Side-chain replacements in an antibody Fv against a Novosphingobium plasmid stabilization protein

A largely helical surface that mixes acidic and basic side chains with exposed nonpolar ones poses a chemical problem: a binder must cover the hydrocarbon while giving suitable partners to any charges it shields from water. The site studied here, on a plasmid stabilization protein from an unclassified Novosphingobium, was of this kind. All structures and effects described were computational predictions, assessed at the interface, and none was measured.

Target sequence: MHEVRISRQAQADLEEIQLRSLTEFGAPTTRAFMAGFDDIFARLKMYPLVGRVRPEYGRNVRSCLRAPYLVLYRFEADIVSIQRILHSSRRTEPLGKGEP

Starting Fv: VH: EVQLQESGPSLVKPSQTLSLTCSVTGDSVSSRVWSWIRKFPGNKLEYMGYISSEGRKLYHPSLKSRISITRDTSKNQYYLQLNSVTTEDTATYYCASLFVSVWGAGTTVTVSS VL: DIVLTQSPATLSVTPGDSVSLSCRASQSLSDYLHWYQQKSHESPRLLIKYSSQRTSGIPSRFSGSGSGTDFTLSINSVETEDFGMYFCQQGYKLLLTFGGGTKLEIK

The two are predicted to dock like this:
């Protein structure tokens, strides 16, 4: 079982997703939707290589889908680092230099 | 252990602009959503609006023409600007987290001639 | 626009009395109603979240109940430290809104 770390940028992404969902759908739907990200983090804690390899986002980047969002992470030195959580309609661009 | 501290004038004249600063410690101003709330002399609380981590803003509809919430990442501060104040804007102003789990100490602003 | 109506506006009681404070919502909130206490010269403090869940460090004499549109905060055997303002707050939609408050004061 591996450590999962959520970067500052990914924390900001989660809060922005929560804001959008709360505005559009209300609190019960948002609470259920945000729990889906926790399920992904729990899965990555056990199975860090389950995500699709995403070289277009950078070295050692993998993804898990929580539609319509893509959870981008790296697995290095036995640590899962959640880098970004982006809407799947955004154009592909590389992640930065791996700063948390 | 995020801490929020308001600063600014305690007295503002009618028709002037009220400007307040919230200093954030224990977190980055750009990594969270920050809000402004005020309490009127009748103990009525009003959620004025927020600035998100991406810099997006949402304002109370009654204030939308007069309010601006901004930030300065280099100083780790965010700001309230309320234009064209009247005596009805006399209140204690609080900075707070988005869901109001963290509050600043509050600063009382009187609008008077 | 979710309006919260608190009643009564003021409760005058003697320490040891038990009281109930009402909050009514203009639309269903499910359990997304929270209660705050604000003592003089202090910032608001969260007492009860999600209608009935006491936050850490809140005495068991505080309890909350209700769902949908009708909510109650109860204080069993009021203590001198309990006097102050009590606000309900809806967490169902942004922007968040507060009730008008109930002042709990010594008789």
């Amino acid at each position: 079982m591996h450590e999962v770390r959520i970067s500052r940028q990914a924390q900001a992404d989660l809060e922005e997703i929560q804001l959008r969902s709360l505005t559009e759908f209300g609190a019960p739907t948002t609470r259920a939707f945000m729990a889906g990200f926790d399920d992904i983090f729990a899965r990555l804690k056990m199975y860090p290589l389950v995500g699709r390899v995403r070289p277009e986002y950078g070295r050692n980047v993998r993804s898990c889908l929580r539609a319509p969002y893509l959870v981008l992470y790296r697995f290095e030195a036995d640590i899962v680092s959640i880098q970004r959580i982006l809407h799947s309609s955004r154009r592909t661009e590389p992640l930065g230099k791996g700063e948390p | 252990e995020v801490q929020l501290q308001e600063s600014g004038p305690s007295l503002v004249k009618p028709s002037q602009t009220l400007s307040l600063t919230c200093s954030v410690t224990g977190d980055s101003v750009s990594s969270r959503v920050w809000s402004w709330i005020r309490k009127f002399p009748g103990n009525k609380l009003e959620y004025m609006g927020y600035i998100s981590s991406e810099g997006r803003k949402l304002y109370h509809p009654s204030l939308k023409s007069r309010i601006s919430i901004t930030r300065d990442t280099s100083k780790n501060q965010y700001y309230l600007q309320l234009n064209s104040v009247t005596t009805e804007d006399t209140a204690t102003y609080y900075c707070a987290s988005l869901f109001v789990s963290v509050w600043g100490a509050g600063t009382t602003v009187t609008v008077s001639s | 626009d979710i309006v919260l109506t608190q009643s009564p506006a003021t409760l005058s009681v003697t320490p040891g009395d038990s009281v109930s404070l009402s909050c009514r919502a203009s639309q269903s909130l499910s359990d997304y109603l929270h209660w705050y206490q604000q003592k003089s010269h202090e910032s608001p403090r969260l007492l009860i979240k999600y209608s009935s869940q006491r936050t850490s460090g809140i005495p068991s004499r505080f309890s909350g109940s209700g769902s949908g549109t009708d909510f109650t905060l109860s204080i069993n055997s009021v203590e001198t430290e309990d006097f102050g303002m009590y606000f309900c707050q809806q967490g169902y939609k942004l922007l968040l809104t507060f009730g008008g408050g109930t002042k709990l004061e010594i008789k």

Binder residues are prefixed HC (heavy chain) or LC (light chain), and unprefixed residues belong to the target. Numbering is sequential along each chain and follows no antibody convention. Each trial was made on, and compared with, the best design up to that point, called the parent.

Trial 1. HC R32F and LC L94I were introduced together, where the arginine had formed a salt bridge with E15 and the leucine had rested against L22. The design ranked far lower and was discarded. No reliable binding geometry emerged, so neither the loss of charge nor the altered branching could be singled out as the cause.

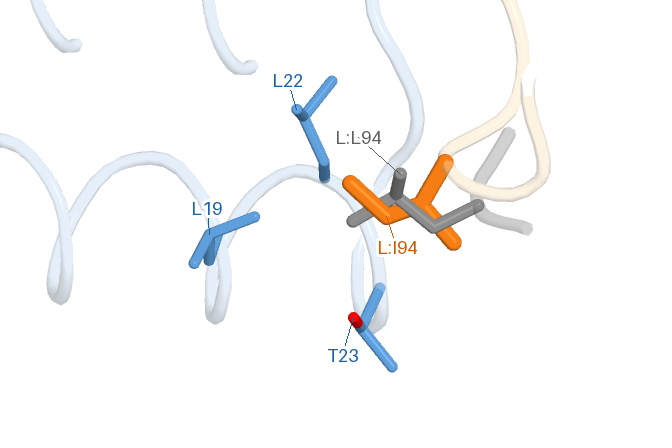
LC L94I beside L19, L22 and T23, with the old side chain gray, the new one orange and target residues blue. Throughout, dashed lines are the polar contacts of just the one model drawn; only those that persist from model to model count as bonds in the text.

Trial 2. HC V33T replaced a CDR-H1 valine that lay against E15 and L19 and made a backbone hydrogen bond to E15. Predicted affinity was essentially unchanged, and the parent was retained. Threonine kept the L19 contact but hydrogen-bonded to E16 through both backbone and side chain, while HC S53 lost its backbone bond to E16. The polar contacts appeared to have been rearranged without net gain.

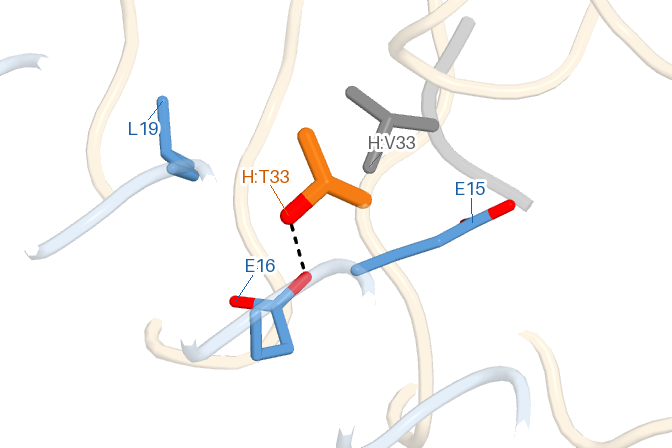
HC V33T with E15, E16 and L19.

Trial 3. LC Y32Q was combined with LC Y92F. Both tyrosines had covered A27 and P28; LC Y32 also touched and hydrogen-bonded to R31, and LC Y92 shared a backbone bond with A27. The pair ranked level with the parent and was not adopted. Glutamine reached only A27, and phenylalanine kept the packing without the backbone bond, suggesting that these hydrogen bonds contributed little.

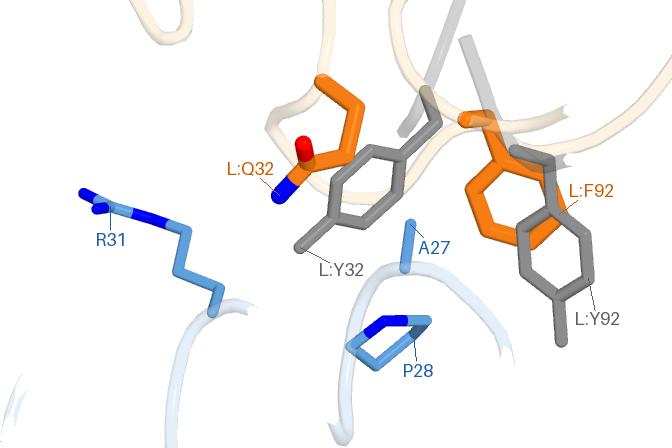
LC Y32Q and LC Y92F with A27, P28 and R31.

Trial 4. HC S31L replaced a CDR-H1 serine that only grazed R8, A12 and E15. Predicted affinity rose, and this design became the parent. Leucine settled against R8 and A12. The alanine methyl and the aliphatic stem of the arginine probably offered a nonpolar patch that serine was too small and polar to cover.

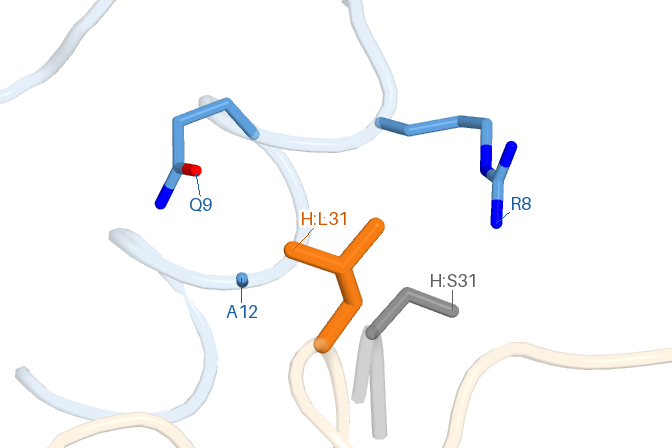
HC S31L with R8, Q9 and A12.

Trial 5. In CDR-H2, HC S52T added a methyl group to a serine that hydrogen-bonded to E16. The variant ranked lower and was dropped. Threonine made only marginal contact with E16 and L19, and the hydrogen bond was gone. Branching at the β-carbon may have kept the hydroxyl from facing the carboxylate.

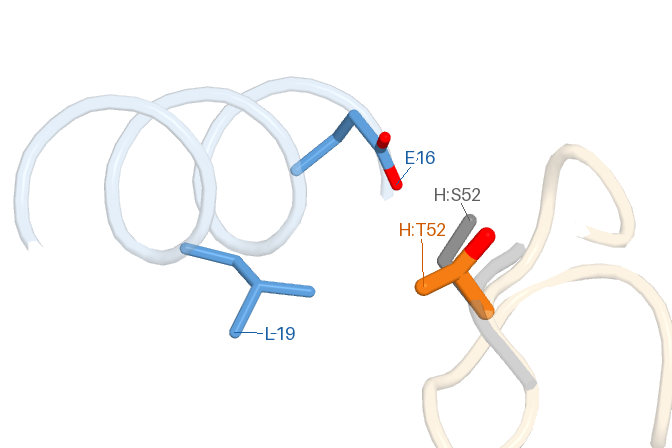
HC S52T with E16 and L19.

Trial 6. LC Y92I exchanged the tyrosine lying over A27 and P28, and backbone-bonded to A27, for an aliphatic residue. The ranking hardly moved, so tyrosine stayed. Isoleucine touched A27 alone, which implied that an aromatic ring was not required here.

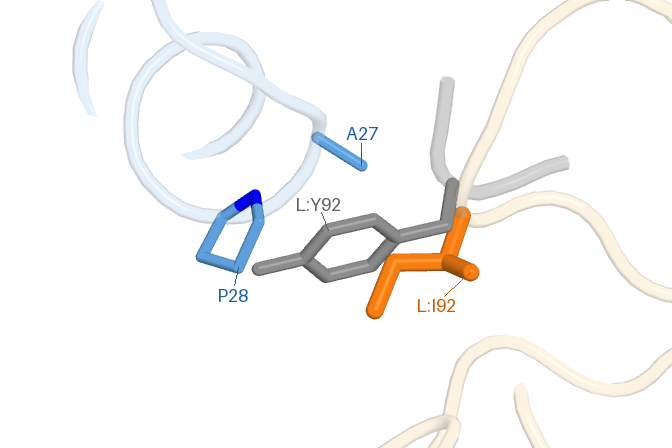
LC Y92I with A27 and P28.

Trial 7. HC R32Q was paired with LC Y92W. In this parent the arginine hydrogen-bonded to Q11, and the tyrosine retained its contacts with A27 and P28. Predicted affinity fell, and neither replacement was kept. Glutamine merely brushed Q11 and E15, while tryptophan touched P28 but not A27. Either the lost bonds or the bulkier ring might have been responsible.

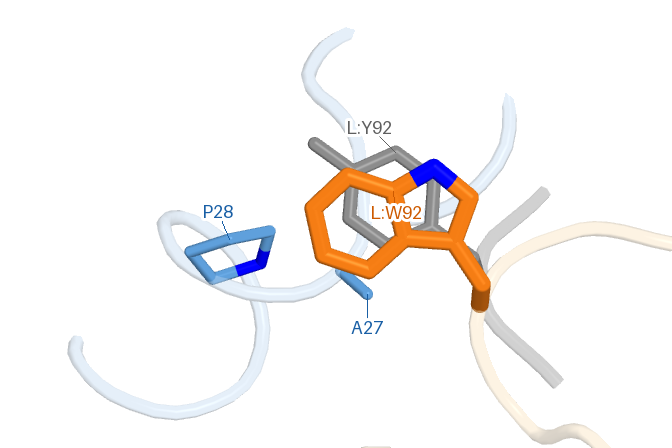
LC Y92W with A27 and P28.

Trial 8. HC L31Q and HC S52K replaced the leucine against R8 and A12 and the serine bonded to E16. This combination ranked below the parent and was set aside. Glutamine hydrogen-bonded to Q9, and lysine lay against L19 without pairing with E16. Nearby, HC R56 lost a salt bridge to E16 and HC E54 its packing there. New contacts from HC R32 to A12 and HC L98 to E15 apparently did not compensate, although the cost could not be divided between the replacements.

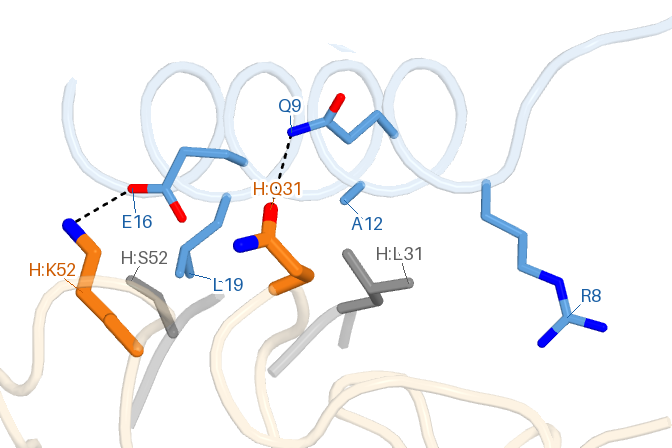
HC L31Q and HC S52K with R8, Q9, A12, E16 and L19.

Trial 9. HC E54S and HC R56F neutralized two CDR-H2 charges. The glutamate had formed a salt bridge with R20 and the arginine one with E16, though each also lay against a target residue of its own charge. A fall in predicted affinity left the parent in place. Serine hydrogen-bonded to E16, and phenylalanine scarcely reached it. The salt bridges seemed, together, to be worth more than relief from repulsion.

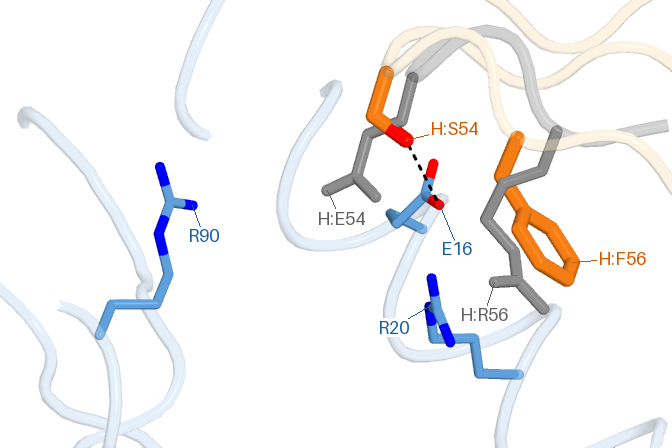
HC E54S and HC R56F with E16, R20 and R90.

Trial 10. LC Y50F and LC Y92F removed the hydroxyls from a tyrosine in slight contact with R31 and from the one over A27 and P28. The design ranked about equally and was not carried forward. LC F50 leaned against R31, while LC F92 kept P28 but lost A27. Neither hydroxyl appeared essential.

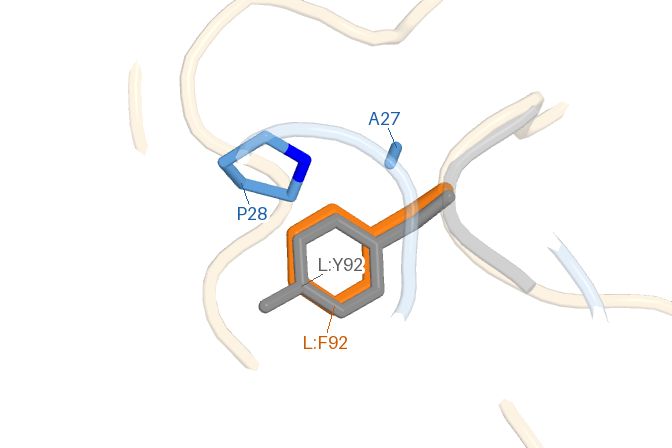
LC Y92F with A27 and P28.

Trial 11. HC E54L accompanied LC Y32N. The glutamate had touched E16 and paired with R20; the tyrosine had spanned A27, P28 and R31, hydrogen-bonding to R31 and the A27 backbone. The result ranked lower and was rejected. Leucine lay against E16 and made a backbone bond to it, but the R20 salt bridge vanished, as did that from HC R56 to E16. Asparagine touched only A27. Since glutamine had been tolerated at LC 32, the heavy-chain replacement was the likelier, though unproven, cause.

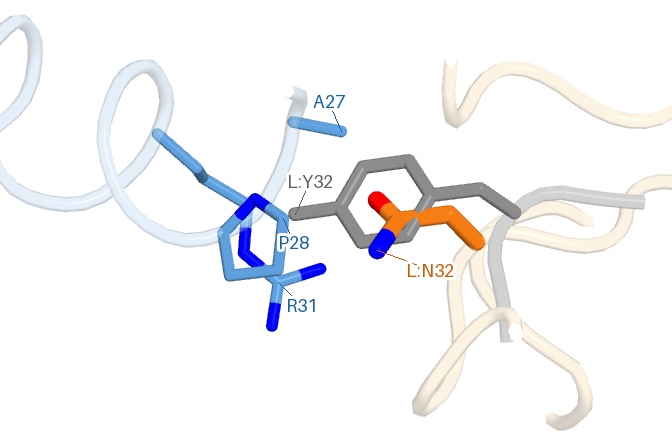
LC Y32N with A27, P28 and R31.

Trial 12. HC R32S was made with HC V33T. The arginine had hydrogen-bonded to Q11, and the valine had contacted E15 and L19, with a backbone bond to E15. The design ranked higher and became the new parent. Serine only skimmed E15, whereas threonine kept the backbone bond and L19 contact and added a side-chain hydrogen bond to E15. HC L98 gained contact with E15 and LC Y92 with G26, while R31 lost its salt bridge to LC D31 and its packing with LC Y32. A smaller neighbor may have let threonine engage E15, but threonine alone had been neutral on an earlier parent and serine was not tested alone, so the credit belonged to the pair.

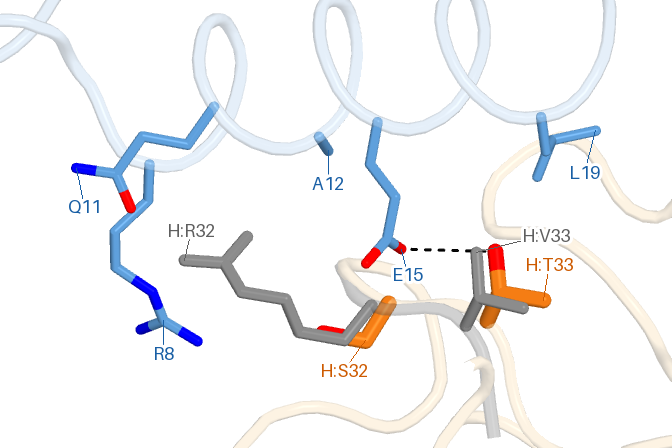
HC R32S and HC V33T with R8, Q11, A12, E15 and L19.

Trial 13. HC F99W enlarged the CDR-H3 ring that rested on Q18 and L22. Predicted affinity held steady, and phenylalanine was retained. Tryptophan touched the same residues, and contacts appeared from LC K93 to F25 and LC L94 to T23. The smaller ring presumably already covered the useful surface.

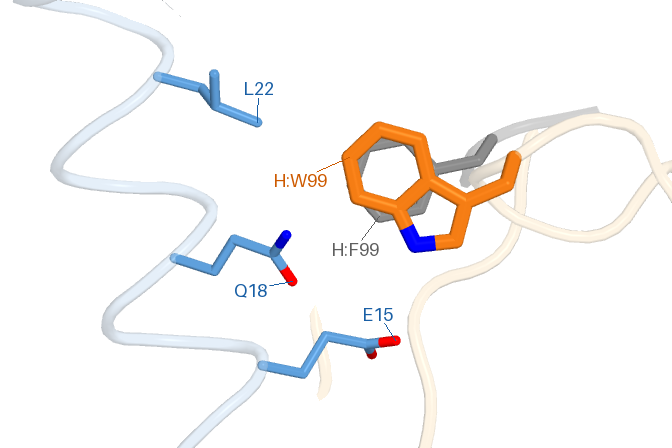
HC F99W with E15, Q18 and L22.

Trial 14. HC L31I substituted an isomer for the leucine, which by then spanned R8, Q9 and A12. It ranked lower, so leucine remained. Isoleucine contacted only R8, and HC E54 lost its backbone bond to E16. Hydrophobicity alone seemed insufficient: leucine, branching farther from the backbone, probably fitted the helix surface better.

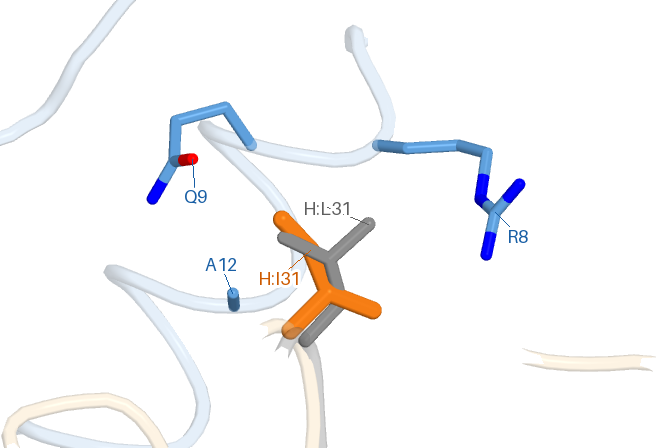
HC L31I with R8, Q9 and A12.

Trial 15. HC E54R reversed the charge of a residue that lay near the acidic D13 and E16, packed and backbone-bonded with E16, and formed salt bridges with R20 and R90. Predicted affinity fell sharply, and the replacement was discarded. Arginine paired with D13 and still touched E16, but it gave up the former salt bridges and approached R84 and R90. The basic neighbors apparently outweighed the acidic ones, consistent with the lower ranking of both earlier designs lacking this glutamate.

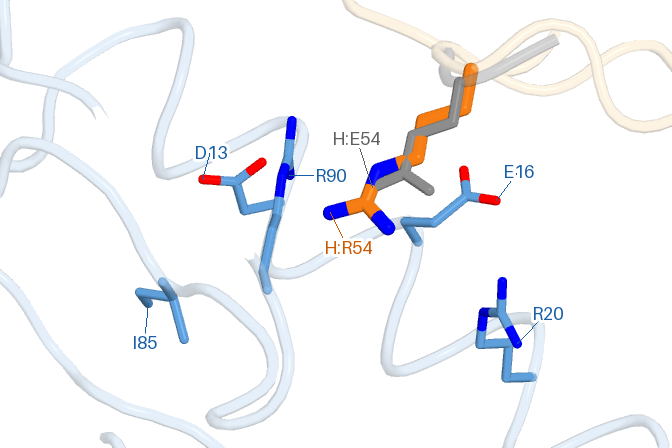
HC E54R with D13, E16, R20, I85 and R90.

Trial 16. HC S32A and HC T33Y replaced the serine at the fringe of E15 and the threonine that bonded to E15 and touched L19. The design ranked far below the parent and was abandoned. The complex could not be modelled with confidence, leaving no contacts to interpret. Tyrosine may have been too large for a position suited to valine or threonine, but an effect of the alanine could not be excluded.

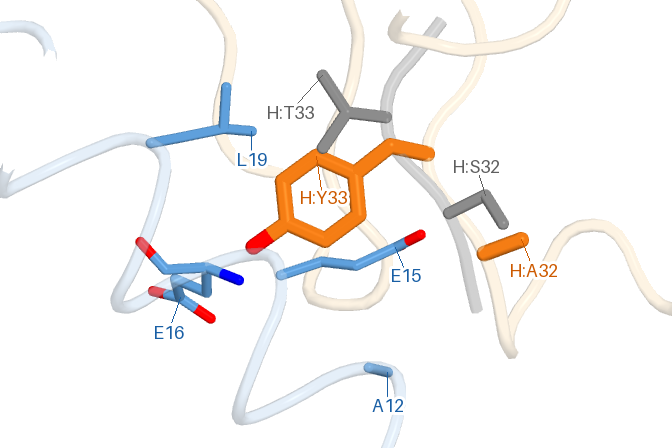
HC S32A and HC T33Y with A12, E15, E16 and L19.

Trial 17. LC S30F placed a ring at a CDR-L1 position that had no persistent contact with the target. The ranking was much the same, and serine was kept. Phenylalanine reached P28, but further coverage of a proline already touched by LC Y32 and LC Y92 seemed to add little.

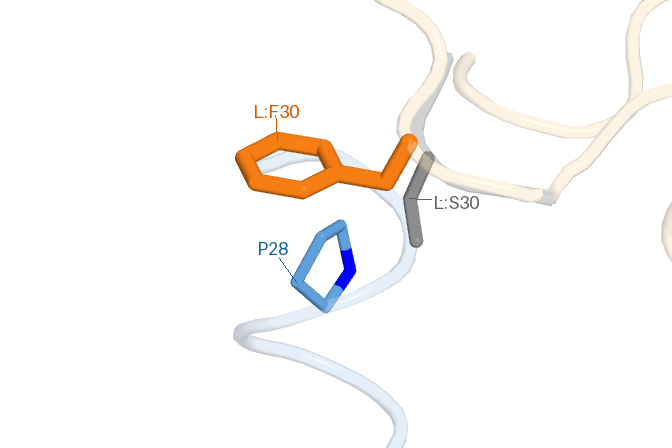
LC S30F with P28.

Trial 18. LC Y32V shortened the residue that covered A27 and P28 and hydrogen-bonded to R31. Predicted affinity showed no clear change, and the parent stood. Valine touched only A27, while LC K93 gained contact with F25 and LC L94 with T23. These gains may have offset the loss, or the tyrosine may have contributed little.

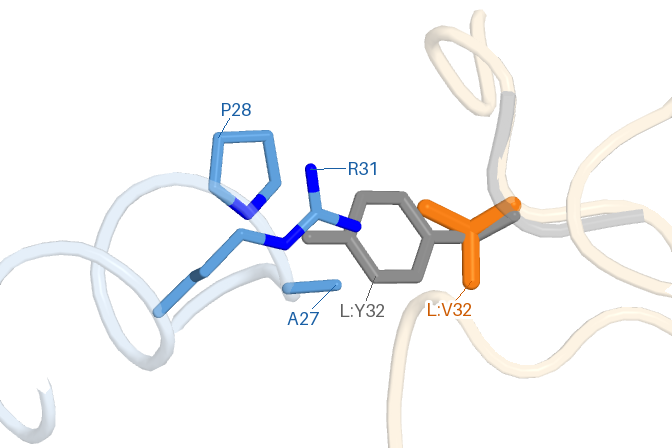
LC Y32V with A27, P28 and R31.

The best design was that of trial 12, carrying HC S31L, HC R32S and HC V33T. It ranked far higher than the starting Fv, and its predicted interface was of moderate confidence.

Final Fv: VH: EVQLQESGPSLVKPSQTLSLTCSVTGDSVSLSTWSWIRKFPGNKLEYMGYISSEGRKLYHPSLKSRISITRDTSKNQYYLQLNSVTTEDTATYYCASLFVSVWGAGTTVTVSS VL: DIVLTQSPATLSVTPGDSVSLSCRASQSLSDYLHWYQQKSHESPRLLIKYSSQRTSGIPSRFSGSGSGTDFTLSINSVETEDFGMYFCQQGYKLLLTFGGGTKLEIK

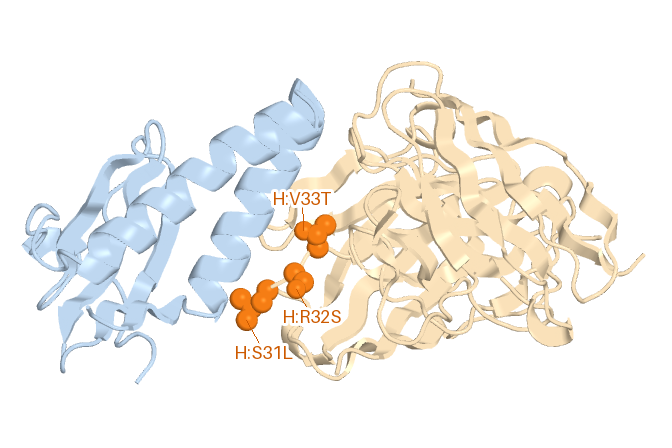
The final complex, with the target pale blue, the binder pale orange and side chains differing from the start as orange spheres.

The predictions favored a binder anchored by its heavy chain along the helical face from R8 to L22. They preferred leucine at HC 31, over R8, Q9 and A12, and serine with threonine at HC 32 and 33, where the threonine bonded to E15 and covered L19. CDR-H2 was best served by an unbranched serine at HC 52 for E16 and a glutamate at HC 54 for R20 and R90, with arginine at HC 56 also pairing with E16. Nonpolar contact with L19 and L22 came from HC Y50, HC L98, LC L94 and either aromatic tried at HC 99. The light-chain positions around A27, P28 and R31 accepted varied side chains without predicted gain.

The predictions argued against β-branching at HC 31 or 52 and especially against positive charge at HC 54. Large aromatics at HC 32 or 33 also appeared best avoided, although each was tested only alongside another replacement.